# Mutating a nanobody against a Campylobacterales protein

The target is a peptidase C-terminal archaeal/bacterial domain-containing protein from a Campylobacterales bacterium, possibly just one domain of it: MRNLKQAGYNYMSTRGTLLKRGHYKTFKVFFYKGNSYAIFGTGDKSVKDLDVQVYDKDWNVVAEDYANSGPIYAVQVSPEQTGVFYVRTSMYDGKGYFFQTIGWK

The starting binder was a 117-residue nanobody (VHH): QVQLQESGGGLVQPGGSLRLSCAASGSNLDIGLMGWYRQAPGKQRELVAAIFSFGSTYYADSVKGRFTISRDNAKNTVYLQMNSLKPEDTAVYYCTAFNFGGNRWYWGQGTQVTVSS

Modelled complex:
């Protein structure tokens, strides 16, 4: 269990893949209750609109970003339970490669 | 509530440089991402550069090698150093930030950058 007393966010992961319009990629992650997770995504120049949804182990939506139209997204999750979560990135417009970075504090 | 205040825009000749600044202020600040969009007349707004609180960056292909984004986390301030400016860089530049303290995006009022002979 990582200690959150330190200032700033700690780096967790960077993942990514190629997506076409209308497709999505879901990354399985393990989150600990008590941490605050920051999830960021960016696409290359051919990406126009990326969105993110975060689901708990039972596939309930716990966070999402539809408010920023464009090739980046950001969302924060403070898990109510330690366990598996799913981070789904959707390509609603454009196509191309994206990178997702997760940090925590 | 978070407010973003841009500064540093202006008129410059091709090949010149400008440095934009944007400071976030307000309550419950936990700014995880800051960035710059631009919008030229008659065009859609495009993302120019973004910087995460961890230091990771994004640049549009059209500005790679010419623009550098940086941030001062203690001041909640982002900077955009724009070198080798071209007429195509002429636009209103908007600061944006994502505040984890309310899971919300914020936008500045914009600053004009004009690159002209």
């Amino acid at each position: 269990m990582r200690n959150l007393k330190q200032a700033g966010y700690n780096y967790m992961s960077t993942r990514g893949t190629l997506l076409k319009r209308g497709h999505y990629k879901t990354f399985k992650v393990f989150f600990y209750k008590g941490n605050s997770y920051a999830i960021f995504g960016t696409g290359d120049k051919s990406v126009k609109d990326l969105d993110v949804q975060v689901y708990d182990k039972d596939w309930n939506v716990v966070a999402e970003d539809y408010a920023n139209s464009g090739p980046i997204y950001a969302v924060q999750v403070s898990p109510e339970q330690t366990g598996v979560f799913y981070v789904r990135t959707s390509m609603y417009d454009g196509k191309g490669y994206f990178f997702q970075t997760i940090g925590w504090k | 509530q978070v407010q973003l205040q841009e500064s540093g825009g202006g008129l410059v000749q091709p090949g010149g440089s400008l440095r934009l600044s944007c400071a976030a202020s307000g309550s419950n600040l936990d700014i995880g991402l800051m960035g710059w969009y631009r919008q030229a007349p008659g065009k859609q707004r495009e993302l120019v550069a973004a910087i995460f609180s961890f230091g990771s960056t994004y640049y549009a292909d059209s500005v790679k090698g010419r623009f550098t984004i940086s941030r001062d986390n203690a001041k909640n301030t982002v900077y955009l150093q724009m070198n080798s400016l071209k007429p195509e860089d002429t636009a209103v530049y908007y600061c944006t930030a994502f505040n984890f303290g309310g899971n919300r995006w914020y936008w500045g009022q914009g600053t004009q950058v004009t690159v002209s002979s």

The site lay mostly on the target's strands, where A38, F40, I72, A74 and V75 offered a hydrophobic surface, bordered by Y9 and polar residues such as D65, N68, Q76 and K105. The nanobody met it with all three CDR loops and part of its framework. Residues are numbered sequentially along each chain, without an antibody numbering scheme.

Every structure and outcome here was computed, and none was measured. Each trial mutated the best design so far, the incumbent, and was compared with it.

1. N103->S/W105->Y, both in CDR3, ranked lower than the starting design. Binder N103 had hydrogen-bonded to the backbone of target Q76, while binder W105 had bonded to target D65 and rested against N68 and I72. The variant could not be placed reliably. Both replacements are smaller and may have fallen short of those partners, but their effects could not be separated.

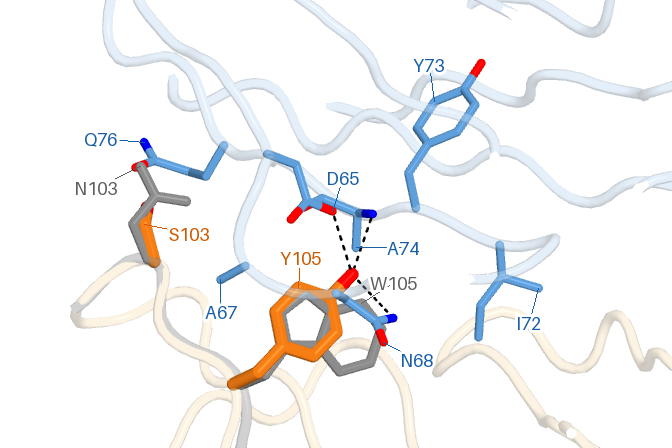
N103->S/W105->Y near target D65, N68, I72 and Q76, with old side chains in gray, new ones in orange and target residues in blue. Throughout, dashed lines are the polar contacts of just the one model drawn; the discussion ignores those that don't recur across predictions.

2. S53->T in CDR2 scored about level with the incumbent. Serine had only grazed target Y9, and threonine, with its extra methyl group, settled against it. That small addition was apparently too little to matter, and the starting design stayed.

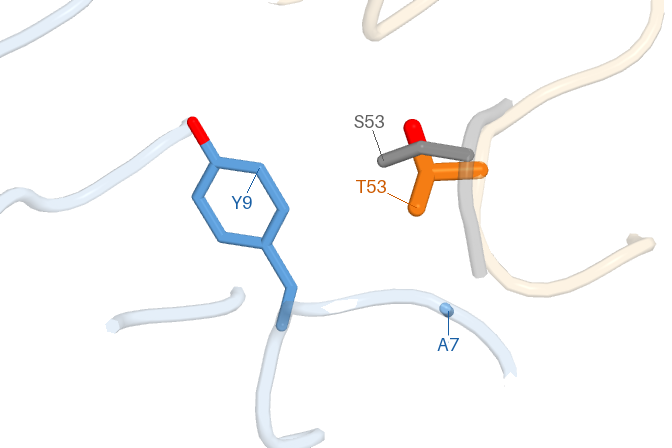
S53->T beside target A7 and Y9.

3. F52->Y/N103->L, in CDR2 and CDR3, scored far below the incumbent. Binder F52 had lain against target F40 and T42, and no dependable binding mode emerged after the change. Tyrosine adds a hydroxyl that needs room and a partner, while leucine cannot make the side-chain hydrogen bonds of asparagine. Either could have been responsible.

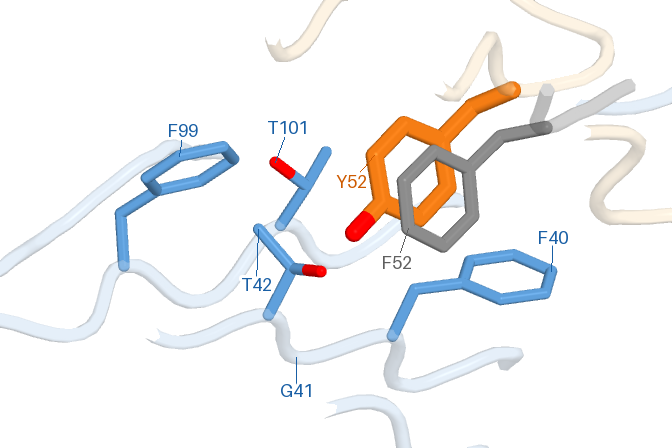
F52->Y among target F40, G41 and T42.

4. Y58->R in CDR2 left the ranking essentially unchanged. The tyrosine had brushed target T42, G43 and P71, whereas arginine hydrogen-bonded to T42 and to the backbone of G43 and D44. Such bonds compete with water, which may explain why they brought no net gain. The mutation was not kept.

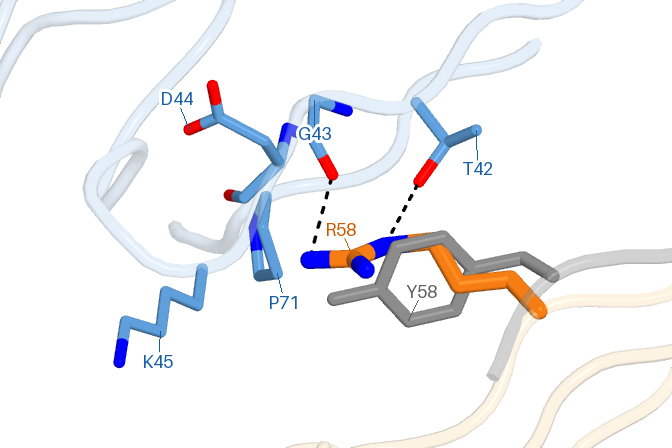
Y58->R near target T42, G43, D44 and P71.

5. F98->G/F100->Y, both in CDR3, ranked far lower. Binder F98 had covered target A74 and V75, and binder F100 had sat among target Y9, A38, F40 and Q76. The prediction no longer settled on a convincing complex. Removing one ring from a hydrophobic surface while making its neighbor more polar plausibly disrupted the middle of the interface.

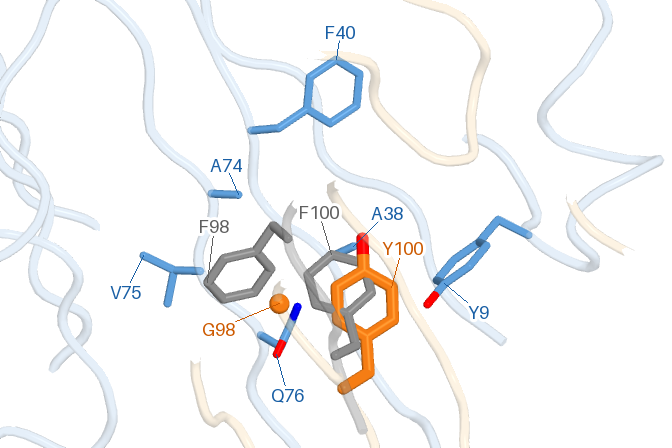
F98->G/F100->Y with target Y9, A38, F40, A74, V75 and Q76.

6. S56->R/G101->H, in CDR2 and CDR3, scored above the starting design and became the incumbent. Neither original residue had kept up a contact with the target. The long arginine just reached target T42 and F99, while the histidine still had no lasting partner. Framework Y37 of the binder also drew against target N68. These modest changes do not clearly explain the gain or assign it to either mutation.

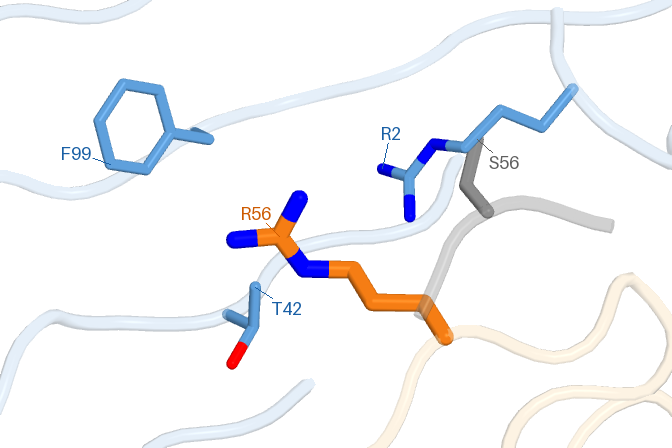
S56->R near target T42 and F99.

7. R56->L/N103->L, in CDR2 and CDR3, fell far below the new incumbent. Binder R56 had made only glancing contact with target T42 and F99, but binder N103 had leaned on target V75 and Q76 and bonded to the Q76 backbone. The variant's position on the target was uncertain. Losing that bond was a likely cause, given the earlier results at 103, although the change at 56 could have contributed.

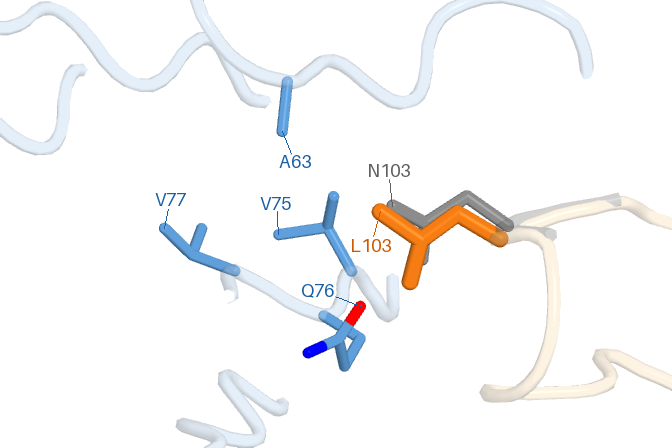
N103->L near target V75 and Q76, with the variant superimposed on the earlier design's pose.

8. F100->P in CDR3 ranked lower. Proline retained contact with target Y9, A38 and Q76 but gave up F40, A74 and V75. Binder F54 picked up target T101 and binder W105 picked up A74, while binder Y37 loosened against N68. Proline's small ring probably covered too little surface, and its rigid backbone may have constrained the loop.

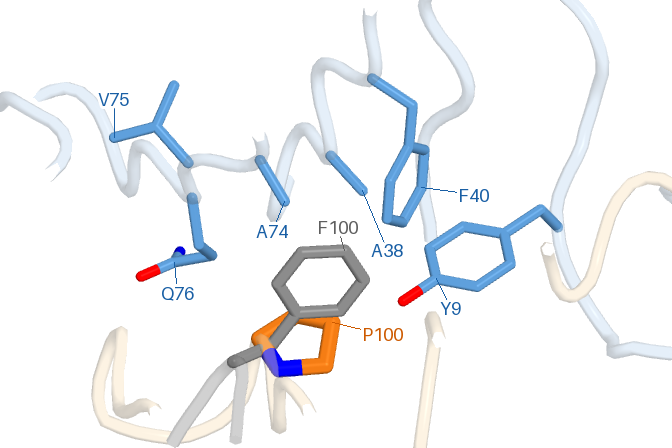
F100->P among target Y9, A38, F40, A74, V75 and Q76.

9. L33->V/Y58->F, in CDR1 and CDR2, ranked higher, and both mutations were carried forward. At binder position 33, leucine had touched target I72, whereas valine touched F40. At 58, tyrosine had rested on target P71, and phenylalanine covered both P71 and I72. Binder Y37 eased away from target N68. The pair seems to have shared out the hydrophobic surface more effectively, with the ring taking over I72, but neither mutation was tested alone.

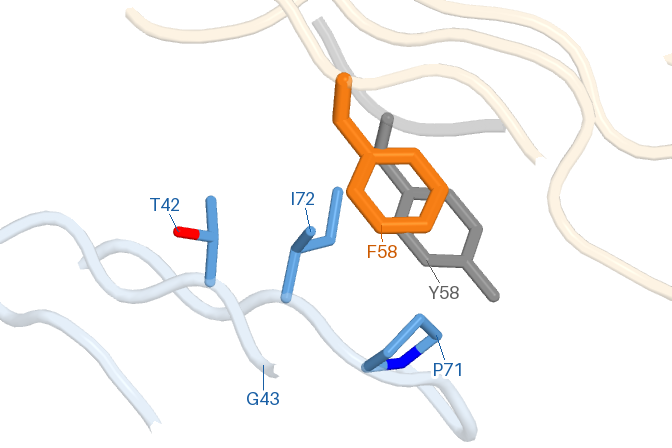
Y58->F beside target T42, P71 and I72.

10. F98->W in CDR3 scored far above the incumbent and replaced it. Phenylalanine had reached target A74 and V75, and tryptophan held both while extending to F40 and Q76. Around it, binder F100 shifted from target F40 and V75 toward Y9 and S36, binder R56 settled onto T42, and binder W105 let go of I72. The gain belonged to this one mutation, probably because alanine and valine leave a low hydrophobic surface that the broad indole ring can fill.

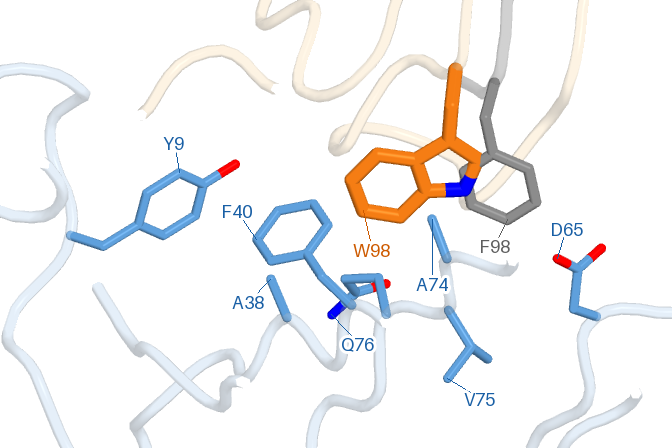
F98->W with target F40, A74, V75 and Q76.

11. F54->H/W105->R, in CDR2 and CDR3, ranked far lower. Histidine kept the phenylalanine's neighbors, target N3, L4 and F40, though it is a more polar partner for them. Arginine lost the tryptophan's hydrogen bond to target D65 and bonded to N68 instead. Binder W98 took up D65 and I72, and both it and binder V33 left target F40. This rearrangement may have been costly, but the trial could not show which mutation drove it.

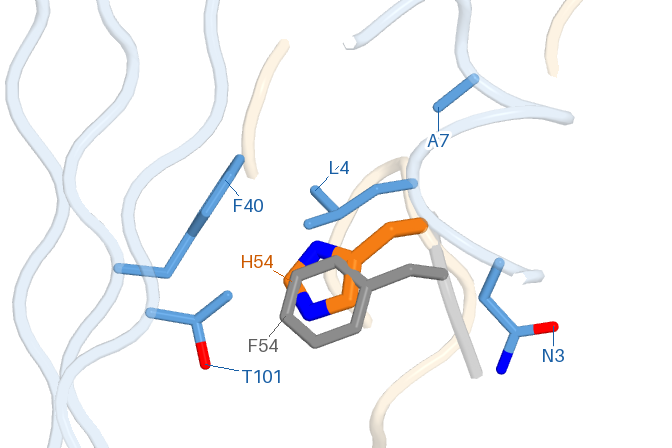
F54->H near target N3, L4 and F40.

12. G32->Y in CDR1 scored far below the incumbent. The glycine had been in faint contact with target Y9 and F40, and with tyrosine there the nanobody found no well-defined placement. There was probably no room for a large ring, or the loop needed glycine's backbone freedom. A residue with few contacts does not necessarily mark an empty pocket.

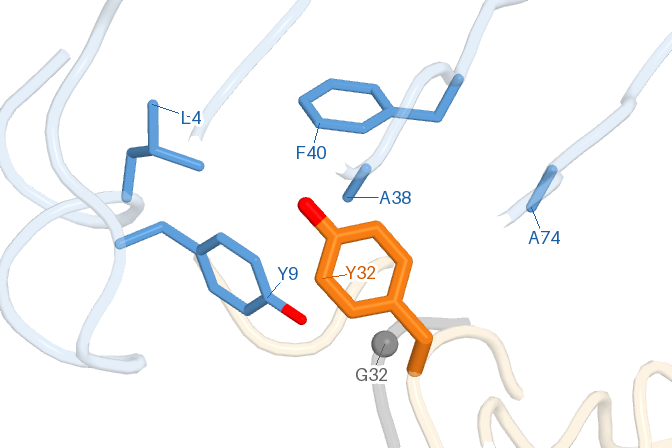
G32->Y near target Y9, A38 and F40.

13. W105->R alone, in CDR3, ranked far lower. Arginine replaced the hydrogen bond to target D65 with a salt bridge and still lay against N68. However, binder Y37 lost its bond to N68, and binder W98 came off target F40 and V75 as binder F100 moved onto them. Tryptophan's rigid shape apparently supported its neighbors in a way that a flexible, charged chain could not. This mutation could by itself account for a drop like that in trial 11.

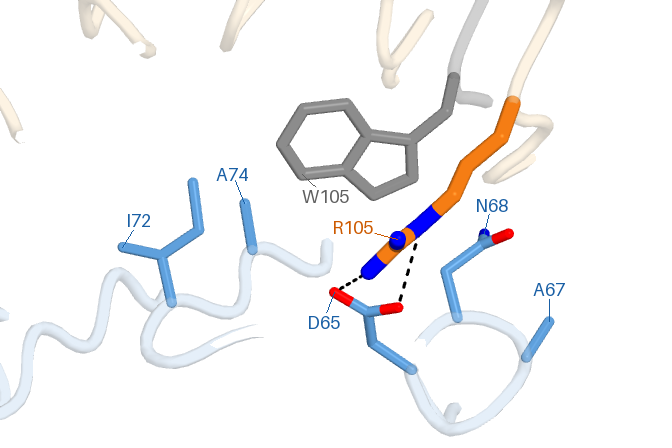
W105->R beside target D65, A67 and N68.

14. F52->Y/W105->F, in CDR2 and CDR3, landed far below the incumbent. Tyrosine stayed on target F40, left I72, and hydrogen-bonded to T42 and the backbone of G41. Phenylalanine touched target A67 and N68 but had no donor for D65. As in trial 13, binder Y37 lost its bond to N68 and binder W98 lost F40 and V75. That repeated pattern pointed toward the missing tryptophan, without clearing the tyrosine.

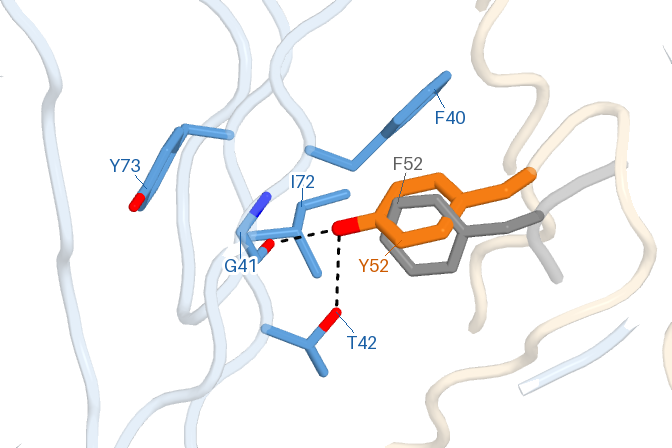
F52->Y with target F40, G41, T42 and I72.

15. F58->Y/F100->G, in CDR2 and CDR3, scored below the incumbent. Tyrosine preserved the contacts with target P71 and I72 and added T42. Binder F100 had spanned target Y9, S36, A38, Q76 and K105, but glycine only skimmed Q76. The missing ring was the likelier cause, although this variant also undid a mutation adopted in trial 9.

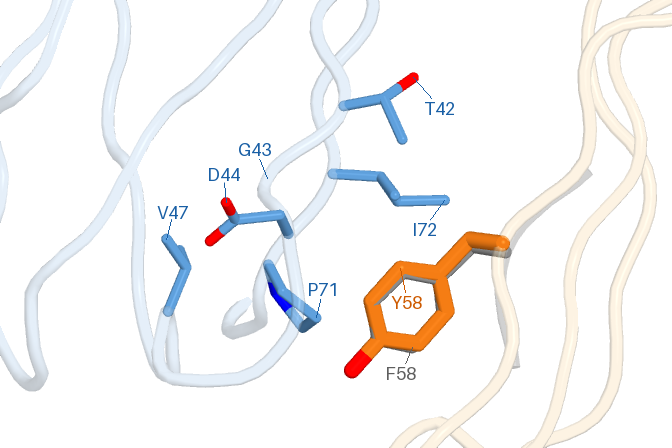
F58->Y near target T42, P71 and I72.

16. D30->A/F54->Y, in CDR1 and CDR2, ranked about even, so the incumbent stayed. Alanine gave up the salt bridge to target K105 and only brushed it and Y9. Tyrosine kept target L4 and F40 while exchanging N3 for T101, and binder R56 gained target F99. The salt bridge may have been worth little, or the other changes may have offset its loss.

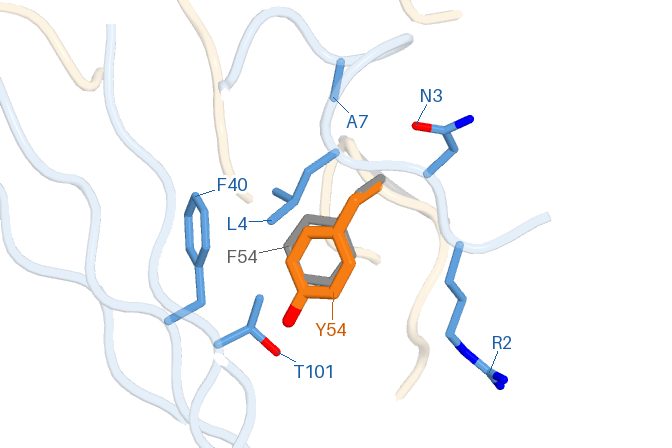
F54->Y among target N3, L4, F40 and T101.

17. F58->L/N103->I, in CDR2 and CDR3, scored far below the incumbent. The mutations removed the ring over target P71 and I72 and the amide that bonded to the Q76 backbone, and the modelled complex became unreliable. Isoleucine could suit target V75, but its side chain cannot hydrogen-bond. Since arginine had earlier been tolerated at 58, suspicion fell more on 103, though this remained unproven.

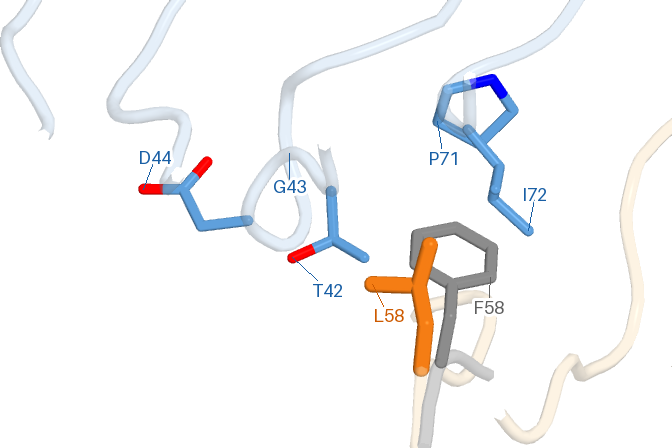
F58->L beside target T42, P71 and I72.

18. With F100->V in CDR3, the design ranked lower. Valine held on to target Q76 but lost Y9, S36, A38 and K105. A new hydrogen bond from the backbone of binder F54 to target N3 did not make up the difference. As with proline, being hydrophobic seemed insufficient without the reach of the phenyl ring.

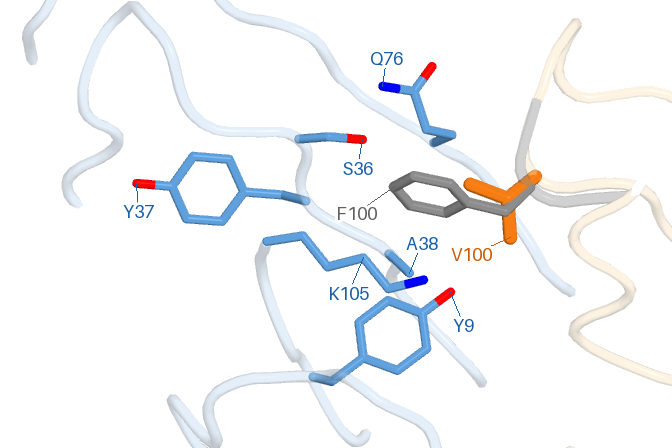
F100->V with target Y9, S36, A38, Q76 and K105.

19. S53->F/F100->E, in CDR2 and CDR3, scored below the incumbent. Where serine had grazed target A7 and Y9, phenylalanine contacted both, along with L4 and F40, and binder F54 gained target T101. Glutamate kept target Y9 and Q76 and bonded to S36, but lost A38 and formed no salt bridge with K105. Losing the ring at 100 may have outweighed any benefit at 53, which this pairing left unresolved.

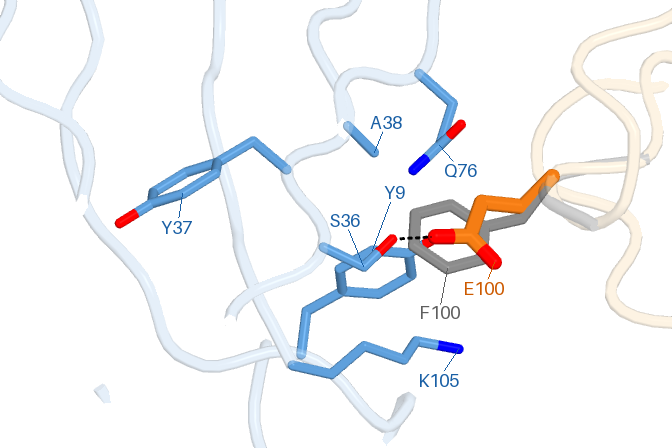
F100->E near target Y9, S36, Q76 and K105.

The best design overall came from trial 10 and carried L33->V/S56->R/Y58->F/F98->W/G101->H. It ranked far higher than the start and had a confidently predicted interface.

Its sequence was: QVQLQESGGGLVQPGGSLRLSCAASGSNLDIGVMGWYRQAPGKQRELVAAIFSFGRTFYADSVKGRFTISRDNAKNTVYLQMNSLKPEDTAVYYCTAWNFHGNRWYWGQGTQVTVSS

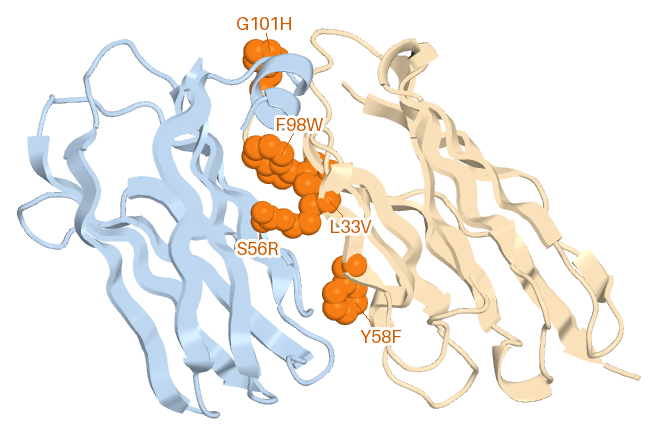
The whole final complex, with the target in pale blue, the binder in pale orange and side chains that differ from the start as orange spheres.

For this target, the predictions favor a CDR3 with broad aromatic side chains. Binder W98, covering target F40, A74, V75 and Q76, gave the clearest gain. Binder F100 reached from target Y9 across to Q76, and every replacement ranked lower, whether alone or in a pair. Binder W105 offered both a rigid ring against target N68 and a donor for D65, and even a salt bridge was no substitute. Asparagine, bonded to the target's Q76 backbone, was the safest choice at binder position 103. Every variant that changed it lost its defined placement, though each also carried a second mutation.

Around that core, the favored design placed binder V33, F52 and F54 against target F40, binder F58 and framework L47 over target P71 and I72, and binder Y37 within hydrogen-bonding reach of target N68. Binder R56 bonded to target T101, though its own contribution was never isolated. Positions 30, 53, 54 and 58 each tolerated some change.

The predictions argue against putting a large ring at binder position 32, shrinking the rings in CDR3, or trading them for polar contacts. New hydrogen bonds and salt bridges did not reliably raise the ranking, and the designs that fared best kept the target's hydrophobic strand surface well covered.